The target was an ester cyclase from Intrasporangiaceae.

Target sequence: MDAQRNRQNTLDAITAFNAGDLDRYLASYAPDAVIHGLPEHLGANLAGHREFLTSMRAALPDVTSSVEDIVASGDLVATRHTYRGTHEGTLHGARPTGRVLEWRAMTFRRFNDEGLATERWIVSDDLALLRQLGQVGAGSTVSAPAR

Starting minibinder sequence: SEEPSAEELMALMKEQMNKFSAENARAIAAASSSGGSSGGLSEEEVEELSRRQKEIMDRLFKQLVEAVDRERRRS

Backbone model:
């Protein structure tokens, strides 16, 4: 197991995500990877992850993930990061506001011996995101979040 | 007392992720039940809940870094 390789492969995948290179981002995963944290109507797999990221990019064409902290040990990599993007399409049922959205997340990736991620978990600060969208708090309307 | 392993901390963090998701879902549902007004939580209460969740996860991440350092030194 090469924790430093897995750490670097995670950073390279995030670079691909930030470049909008969805194919290179998804190539960081094994073909049968399990992707947790996607909306229930999507499969917990690469096809579901592709559809989710495609929808996110449509809503936030300039979305990026900034790495705040990253730790690798054994076959695991944990990442703390911040998403930022301009709200230009429908997101969580909210019509575009034109505002810059910013929210935090943590991800875990488990790797195989070939340096491909076989499983990914995520938690996002959904309340912060929905508050920025006007979906929670005083005067809000809300749809269930699609994560 | 024993210090938790990186694996144990990862499991605890995943458990907290599930708890936070449930808390968030309840807050969102309360807003929806009030016809989109703040029948459940005020904006300040939403901010405080988000801040508490952030503090817990940041603390656990720091412990994970420490656990990884301990395990690396043993190997």
């Amino acid at each position: 197991m090469d924790a430093q390789r897995n750490r670097q492969n995670t950073l390279d995948a995030i670079t691909a995500f930030n470049a909008g290179d969805l194919d290179r981002y998804l190539a960081s995963y094994a073909p049968d990877a399990v992707i947790h944290g996607l909306p229930e109507h999507l499969g917990a797999n690469l096809a579901g992850h592709r559809e989710f990221l495609t929808s996110m990019r449509a809503a936030l064409p300039d979305v990026t993930s900034s790495v705040e902290d990253i730790v690798a040990s054994g076959d695991l990599v944990a990442t703390r990061h911040t998403y930022r993007g301009t709200h230009e399409g429908t997101l969580h049922g909210a019509r575009p506001t034109g505002r810059v959205l910013e929210w935090r997340a943590m991800t875990f990736r488990r790797f195989n011996d070939e340096g491909l991620a076989t499983e990914r978990w995520i938690v996002s600060d959904d309340l912060a995101l929905l508050r920025q969208l006007g979906q929670v708090g005083a005067g809000s309307t809300v749809s269930a979040p699609a994560r | 007392s024993e210090e938790p392993s990186a694996e144990e901390l990862m499991a605890l963090m995943k458990e907290q992720m599930n708890k936070f998701s449930a808390e968030n879902a309840r807050a969102i549902a309360a807003a929806s039940s009030s016809g989109g007004s703040s029948g459940g939580l005020s904006e300040e209460e939403v901010e405080e809940l988000s801040r508490r969740q952030k503090e817990i996860m940041d603390r656990l991440f720091k412990q994970l870094v420490e656990a990884v350092d301990r395990e690396r030194r043993r190997s």

All structures and binding effects here were computed, so experiments might show something different.

## Design 1

Versus the starting binder, the first parent, changing alanine 31 to leucine and serine 38 to asparagine gave about equal predicted binding. Ala31 had only grazed the target's Gln135, Ser140 and Val142, and neither new side chain found a lasting partner. Neither was kept.

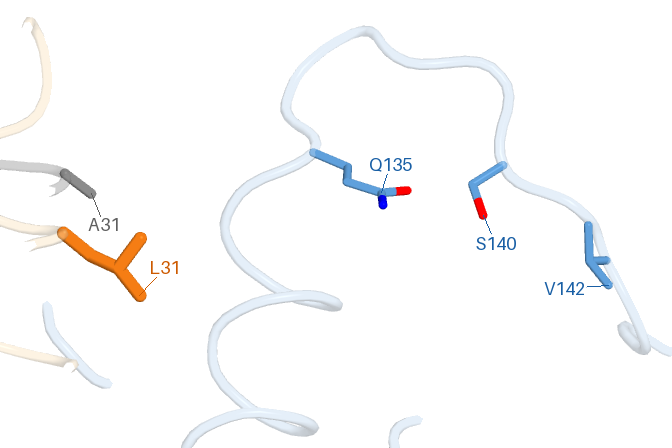
Alanine 31 to leucine, with the old side chain gray, the new one orange and target Gln135, Ser140 and Val142 blue. Throughout, dashed lines are the polar contacts of just the one model drawn; the discussion ignores those that don't recur across predictions.

## Design 2

Once the binder acquired methionine 10 to arginine and serine 42 to threonine, the complex was predicted to be more stable. Arg10 still lay against target Leu76 but left Phe108 and approached the like-charged Arg110, while Thr42 made no stable contact. The binder shifted, bringing its Phe20 and Asn24 onto target Asp125. These contacts did not clearly explain the gain. This design became the parent.

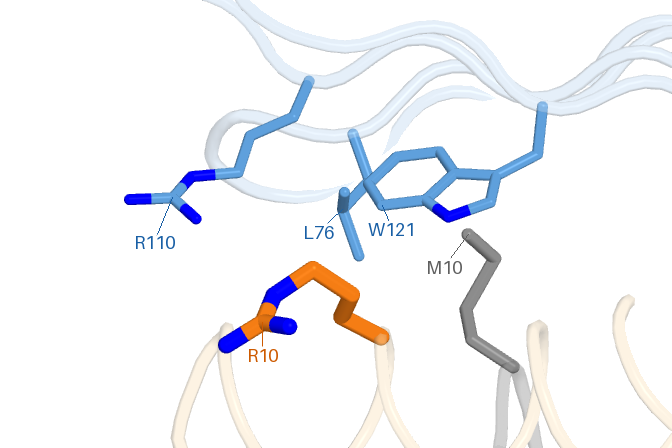
Methionine 10 to arginine near target Leu76, Arg110 and Trp121, with the old binder overlaid on the new pose.

## Design 3

With alanine 6 to valine and glycine 40 to alanine introduced, predicted affinity held about steady. Val6 only brushed target Ser73, and Ala40 had no regular partner. Although the binder shifted, both positions appeared peripheral, and the parent stayed.

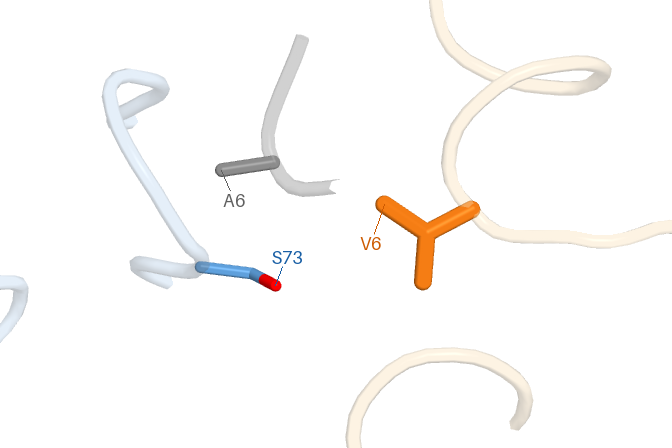
Alanine 6 to valine near target Ser73, with the old binder overlaid on the new pose.

## Design 4

Versus the parent, a design with lysine 14 to methionine, phenylalanine 61 to tryptophan and glutamate 66 to arginine was predicted to bind worse. Position 14 still touched target Trp121, and position 66 stayed free. Trp61 kept phenylalanine's patch on the target's strands (Asp69, Val71, Ala78, Thr79, Arg80 and Met106) and added a hydrogen bond to Asp69. However, binder Phe20 and Asn24 lost target Asp125.

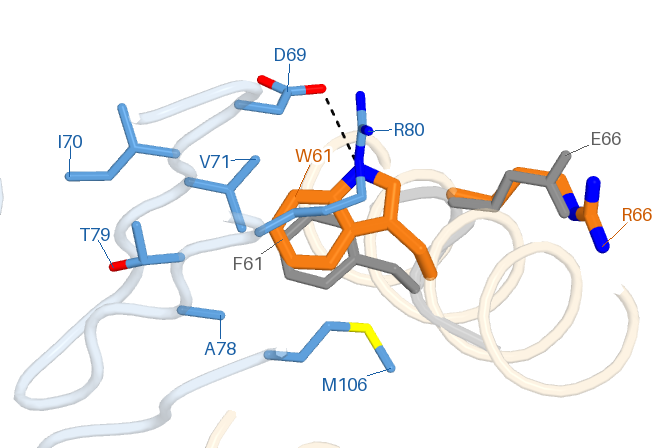
Phenylalanine 61 to tryptophan and glutamate 66 to arginine, with target Asp69, Val71, Arg80 and Met106.

## Design 5

With the binder carrying glutamate 47 to aspartate and phenylalanine 61 to tryptophan, the modelled complex was less stable. Asp47 preserved the salt bridge to target Arg131. Trp61 again bonded to target Asp69, and the same Asp125 contacts disappeared, suggesting that the larger ring disturbed the fit elsewhere.

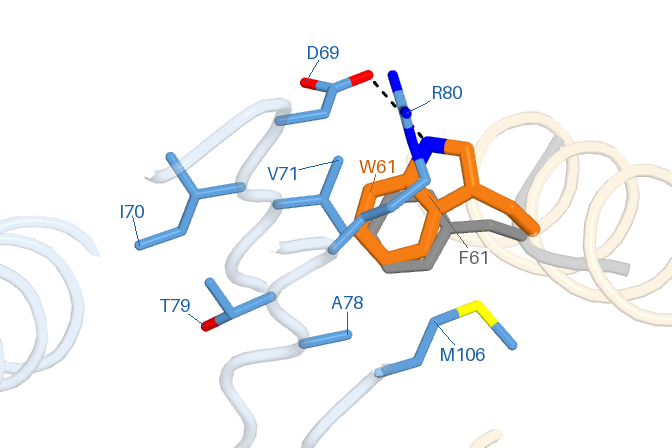
Phenylalanine 61 to tryptophan among target Asp69, Val71, Ala78 and Arg80.

## Design 6

With methionine 13 to threonine, glycine 40 to alanine and methionine 57 to asparagine introduced, predicted affinity fell sharply. The binder could not be placed reliably. Met13 had rested on target Phe108 and Trp121, and Met57 on target Arg80, Arg104, Ala105 and Met106. Shorter, polar side chains probably could not replace that packing.

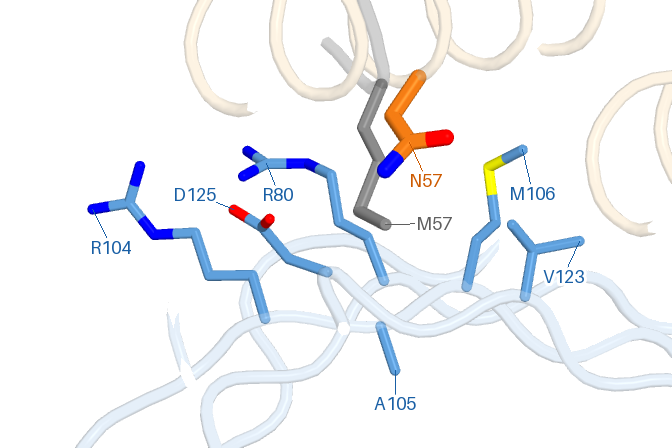
Methionine 57 to asparagine near target Arg80, Arg104 and Met106.

## Design 7

Against the parent, methionine 17 to tyrosine, phenylalanine 20 to lysine and valine 46 to aspartate gave far worse predicted binding, with no trustworthy bound arrangement. Met17 and Phe20 had covered a largely hydrophobic target surface including Met106, Phe108 and Val123, while Val46 had touched target Arg131. Extra bulk or buried charge may have spoiled the fit.

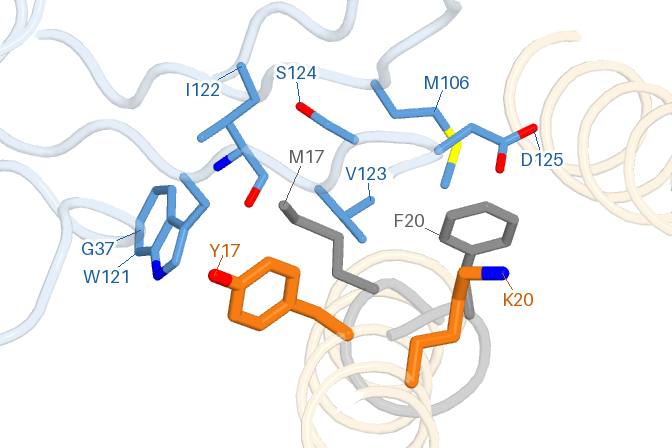
Phenylalanine 20 to lysine and methionine 17 to tyrosine, overlaid on the parent's pose near target Met106, Trp121 and Val123.

## Design 8

When the binder acquired glycine 40 to alanine, lysine 54 to glutamine and phenylalanine 61 to tryptophan, the complex was predicted to be less stable. Ala40 touched target Ala138, and Gln54 exchanged target Arg104 for a hydrogen bond to Asp125. Yet binder Phe20 and Asn24 again lost Asp125. Three setbacks sharing Trp61 implicated the tryptophan, despite its extra hydrogen bond.

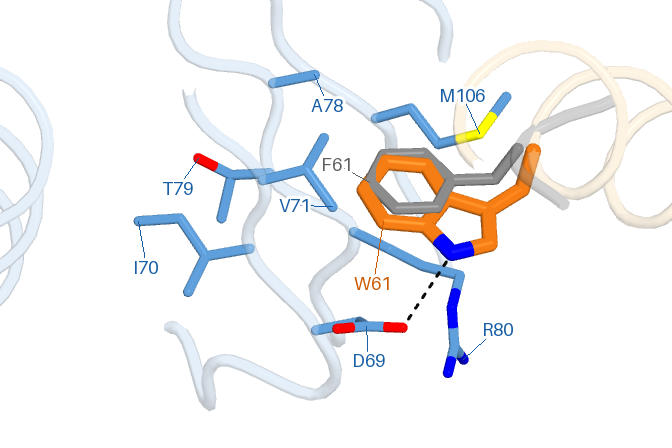
Phenylalanine 61 to tryptophan beside target Asp69, Thr79 and Met106.

## Design 9

With serine 21 to glycine and methionine 57 to tyrosine introduced, computed affinity dropped steeply, and the binder's placement became uncertain. Ser21 had only skimmed target Val123, but glycine can destabilize a helix. A rigid ring may also have fitted poorly where flexible Met57 met target Arg80 and Met106.

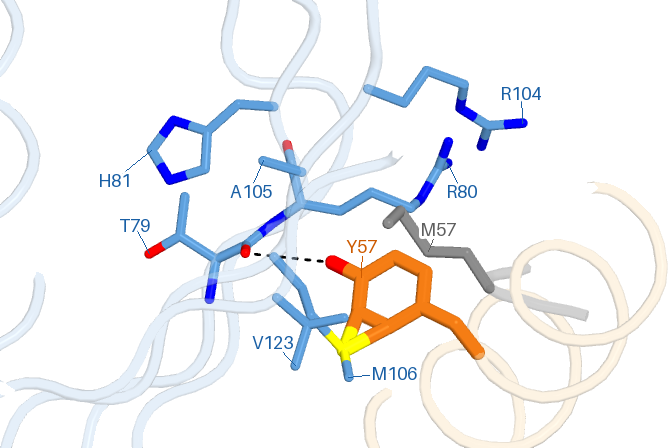
Methionine 57 to tyrosine near target Arg80, Arg104 and Met106.

## Design 10

Versus the parent, isoleucine 28 to tryptophan, leucine 49 to methionine and phenylalanine 61 to lysine made predicted binding far worse. In a shifted pose, Trp28 hydrogen-bonded to target Asp126 and Met49 met target Leu127. Lys61, however, retained only the like-charged target Arg80 from phenylalanine's patch. Lost packing and repulsion plausibly outweighed the additions.

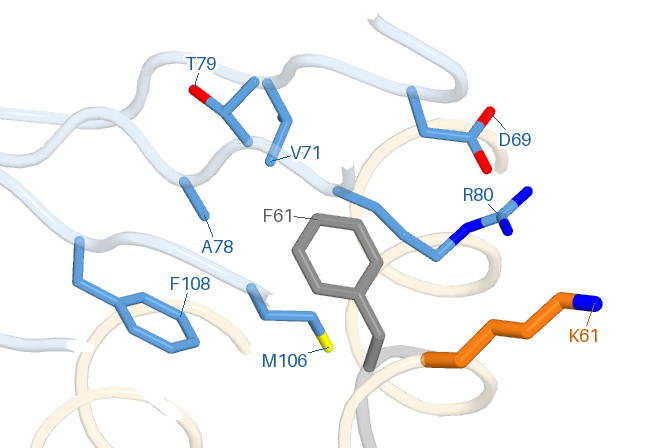
Phenylalanine 61 to lysine near target Asp69, Val71 and Arg80.

## Design 11

Once the binder acquired alanine 6 to valine and lysine 14 to isoleucine, the modelled complex was more stable. Lys14 had touched target Trp121, whereas Ile14 engaged both that ring and Phe108. The binder shifted, its Asn24 bonding to the backbone of target Ser124. Val6 remained marginal, as in design 3, so hydrophobic packing by Ile14 was the likelier cause, though never tested alone. This design became the parent.

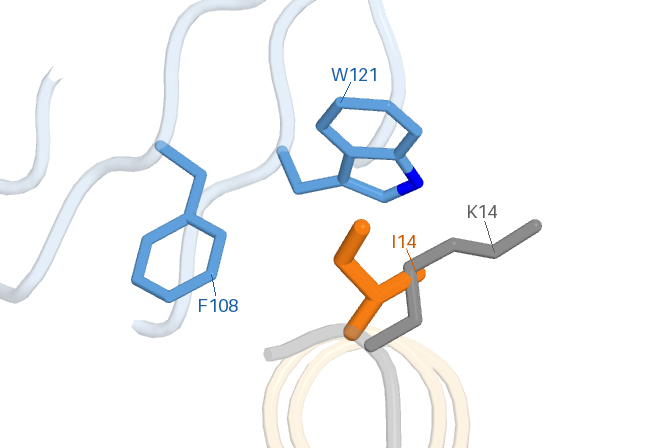
Lysine 14 to isoleucine beside target Phe108 and Trp121.

## Design 12

With arginine 10 to methionine, valine 46 to glutamate and phenylalanine 61 to methionine introduced, predicted affinity fell greatly. Met10 gained hydrophobic contacts but gave up the salt bridge that Arg10 now made with target Asp75. Glu46 largely lost valine's hold on target Leu127, Arg131 and Val136, and Met61 reached only target Asp69 and Met106. Any of these losses could have mattered.

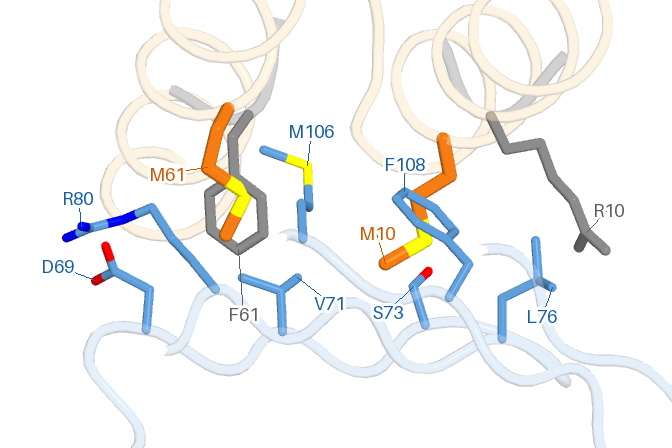
Phenylalanine 61 to methionine and arginine 10 to methionine, with target Asp69, Leu76, Met106 and Phe108.

## Design 13

Compared with the parent, a design with methionine 13 to lysine and methionine 17 to valine was predicted to bind far worse, and no dependable pose emerged. Both methionines had contacted target Phe108, with Met17 also spanning Met106, Thr107, Trp121 and Val123. A charge and a short branched side chain probably suited this nonpolar surface poorly.

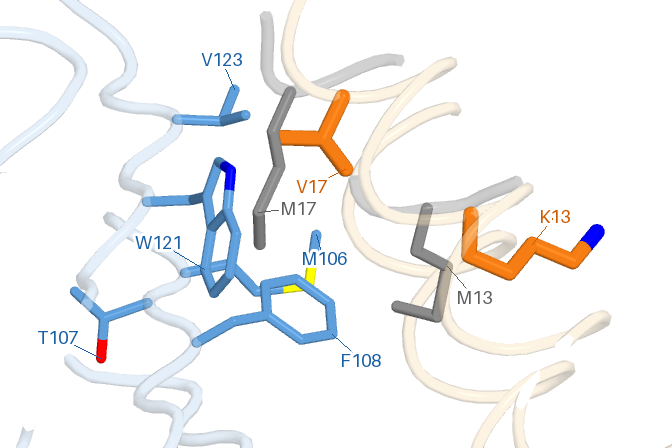
Methionine 17 to valine and methionine 13 to lysine near target Phe108, Trp121 and Val123.

## Design 14

When the binder took on serine 21 to threonine and lysine 54 to aspartate, the complex was predicted to be about as stable as before. Thr21 hydrogen-bonded to the backbone of target Ile122, and Asp54 turned a like-charge pairing with target Arg104 into a salt bridge. Perhaps the cost of shedding water offset these bonds. The parent stayed.

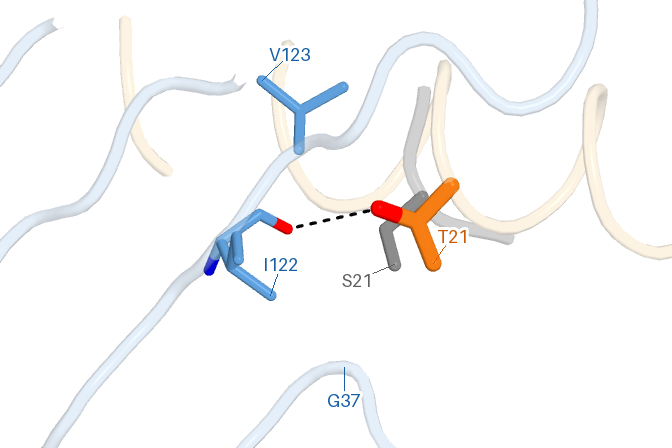
Serine 21 to threonine near target Gly37, Ile122 and Val123.

## Design 15

With asparagine 24 to leucine and glutamate 47 to arginine introduced, computed affinity plunged, leaving the bound position unresolved. Leucine's side chain could not reproduce asparagine's hydrogen bond to target Ser124, and Arg47 may have been repelled by target Arg131.

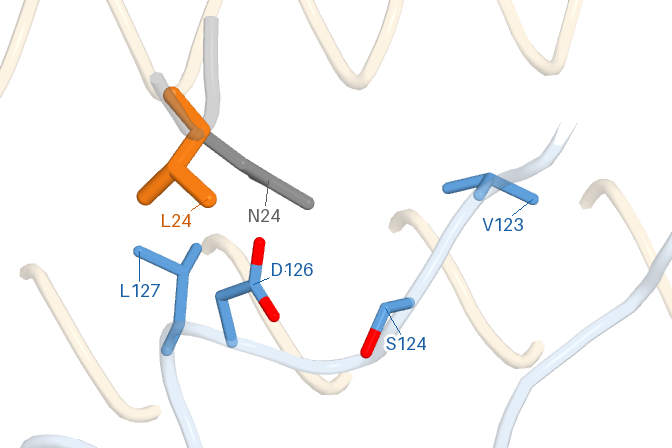
Asparagine 24 to leucine, overlaid on the parent's pose near target Ser124, Asp126 and Leu127.

## Design 16

Versus the parent, isoleucine 14 to phenylalanine, phenylalanine 61 to methionine and valine 68 to alanine gave worse predicted binding. The binder shifted, and Phe14 traded target Phe108 for His36. Met61 lost target Val71, Ala78 and Thr79, and Ala68 lost target Ser73. Thinner coverage of the strands was a plausible cause.

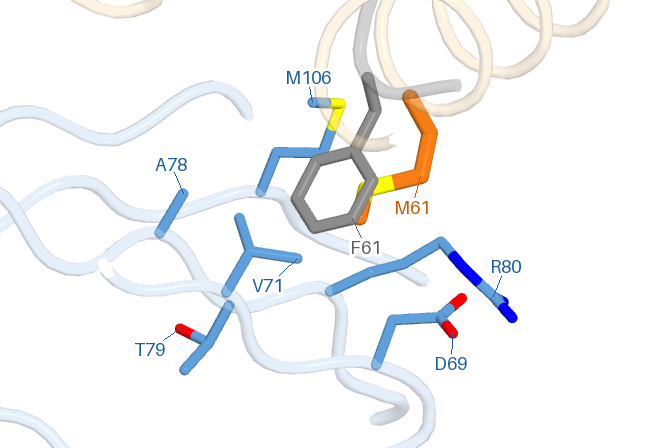
Phenylalanine 61 to methionine near target Val71, Ala78 and Met106.

## Design 17

With the binder carrying methionine 13 to histidine, isoleucine 28 to methionine and leucine 49 to phenylalanine, the modelled complex was far less stable. His13 kept target Phe108, Phe49 kept target Leu127, and Met28 exchanged target His92 for Leu127. Binder Asn24 and Ser50 lost Leu127, perhaps through crowding, but the contacts hardly explained so large a drop.

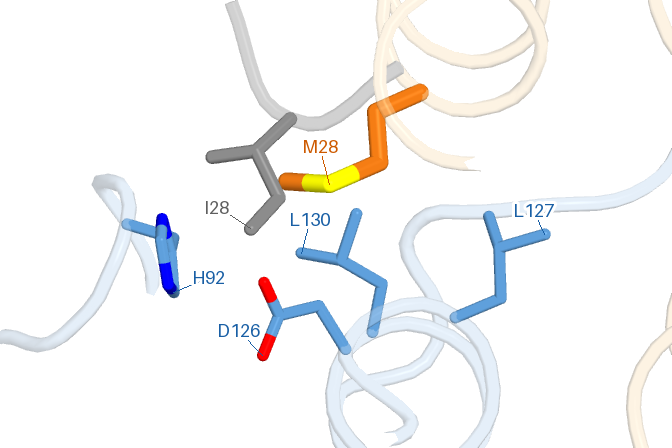
Isoleucine 28 to methionine near target His92, Asp126, Leu127 and Leu130.

## Design 18

With alanine 27 to valine, isoleucine 28 to valine and leucine 41 to proline introduced, predicted affinity rose. Val27 settled against target Leu127, while Val28 kept target His92 and Leu130 but left Asp126. Pro41 formed a backbone hydrogen bond with target Gly137, possibly helped by a stiffer loop. The contributions could not be separated, and all three changes were kept.

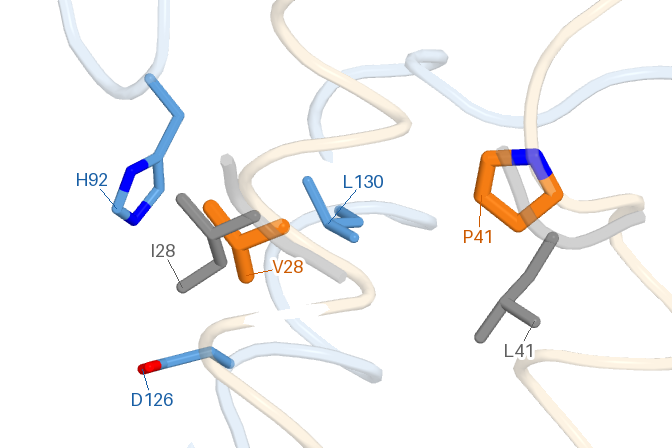
Isoleucine 28 to valine and leucine 41 to proline, with target His92, Asp126 and Leu130.

## What the predictions favored

Design 18, which also carried the changes of designs 2 and 11, was the best overall and was predicted to bind far better than the start.

Final sequence: SEEPSVEELRALMIEQMNKFSAENARVVAAASSSGGSSGGPTEEEVEELSRRQKEIMDRLFKQLVEAVDRERRRS

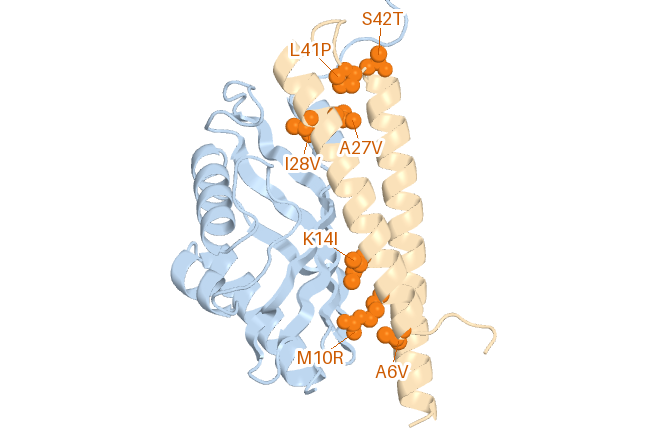
The final complex, with the target pale blue, the binder pale orange and side chains that differ from the start as orange spheres.

The predictions favored hydrophobic coverage of the target's strands. Binder Met13, Ile14 and Met17 gathered around target Phe108, binder Met57 lay on target Met106, and binder Phe61 filled the patch around target Val71 and Ala78. Compact valines at binder positions 27, 28 and 46 suited the target helix bearing Leu127 and Leu130. Polar links ran from binder Arg10, Asn24 and the Pro41 backbone to target Asp75, Ser124 and Gly137, respectively.

Because changes came in groups, what to avoid remained an inference: replacing binder Phe61 with tryptophan, methionine or lysine, exchanging methionines 13, 17 or 57 for polar, shorter or aromatic residues, putting an acid at 46, or removing the polar side chain at 24. An added hydrogen bond or salt bridge did not by itself ensure better predicted binding.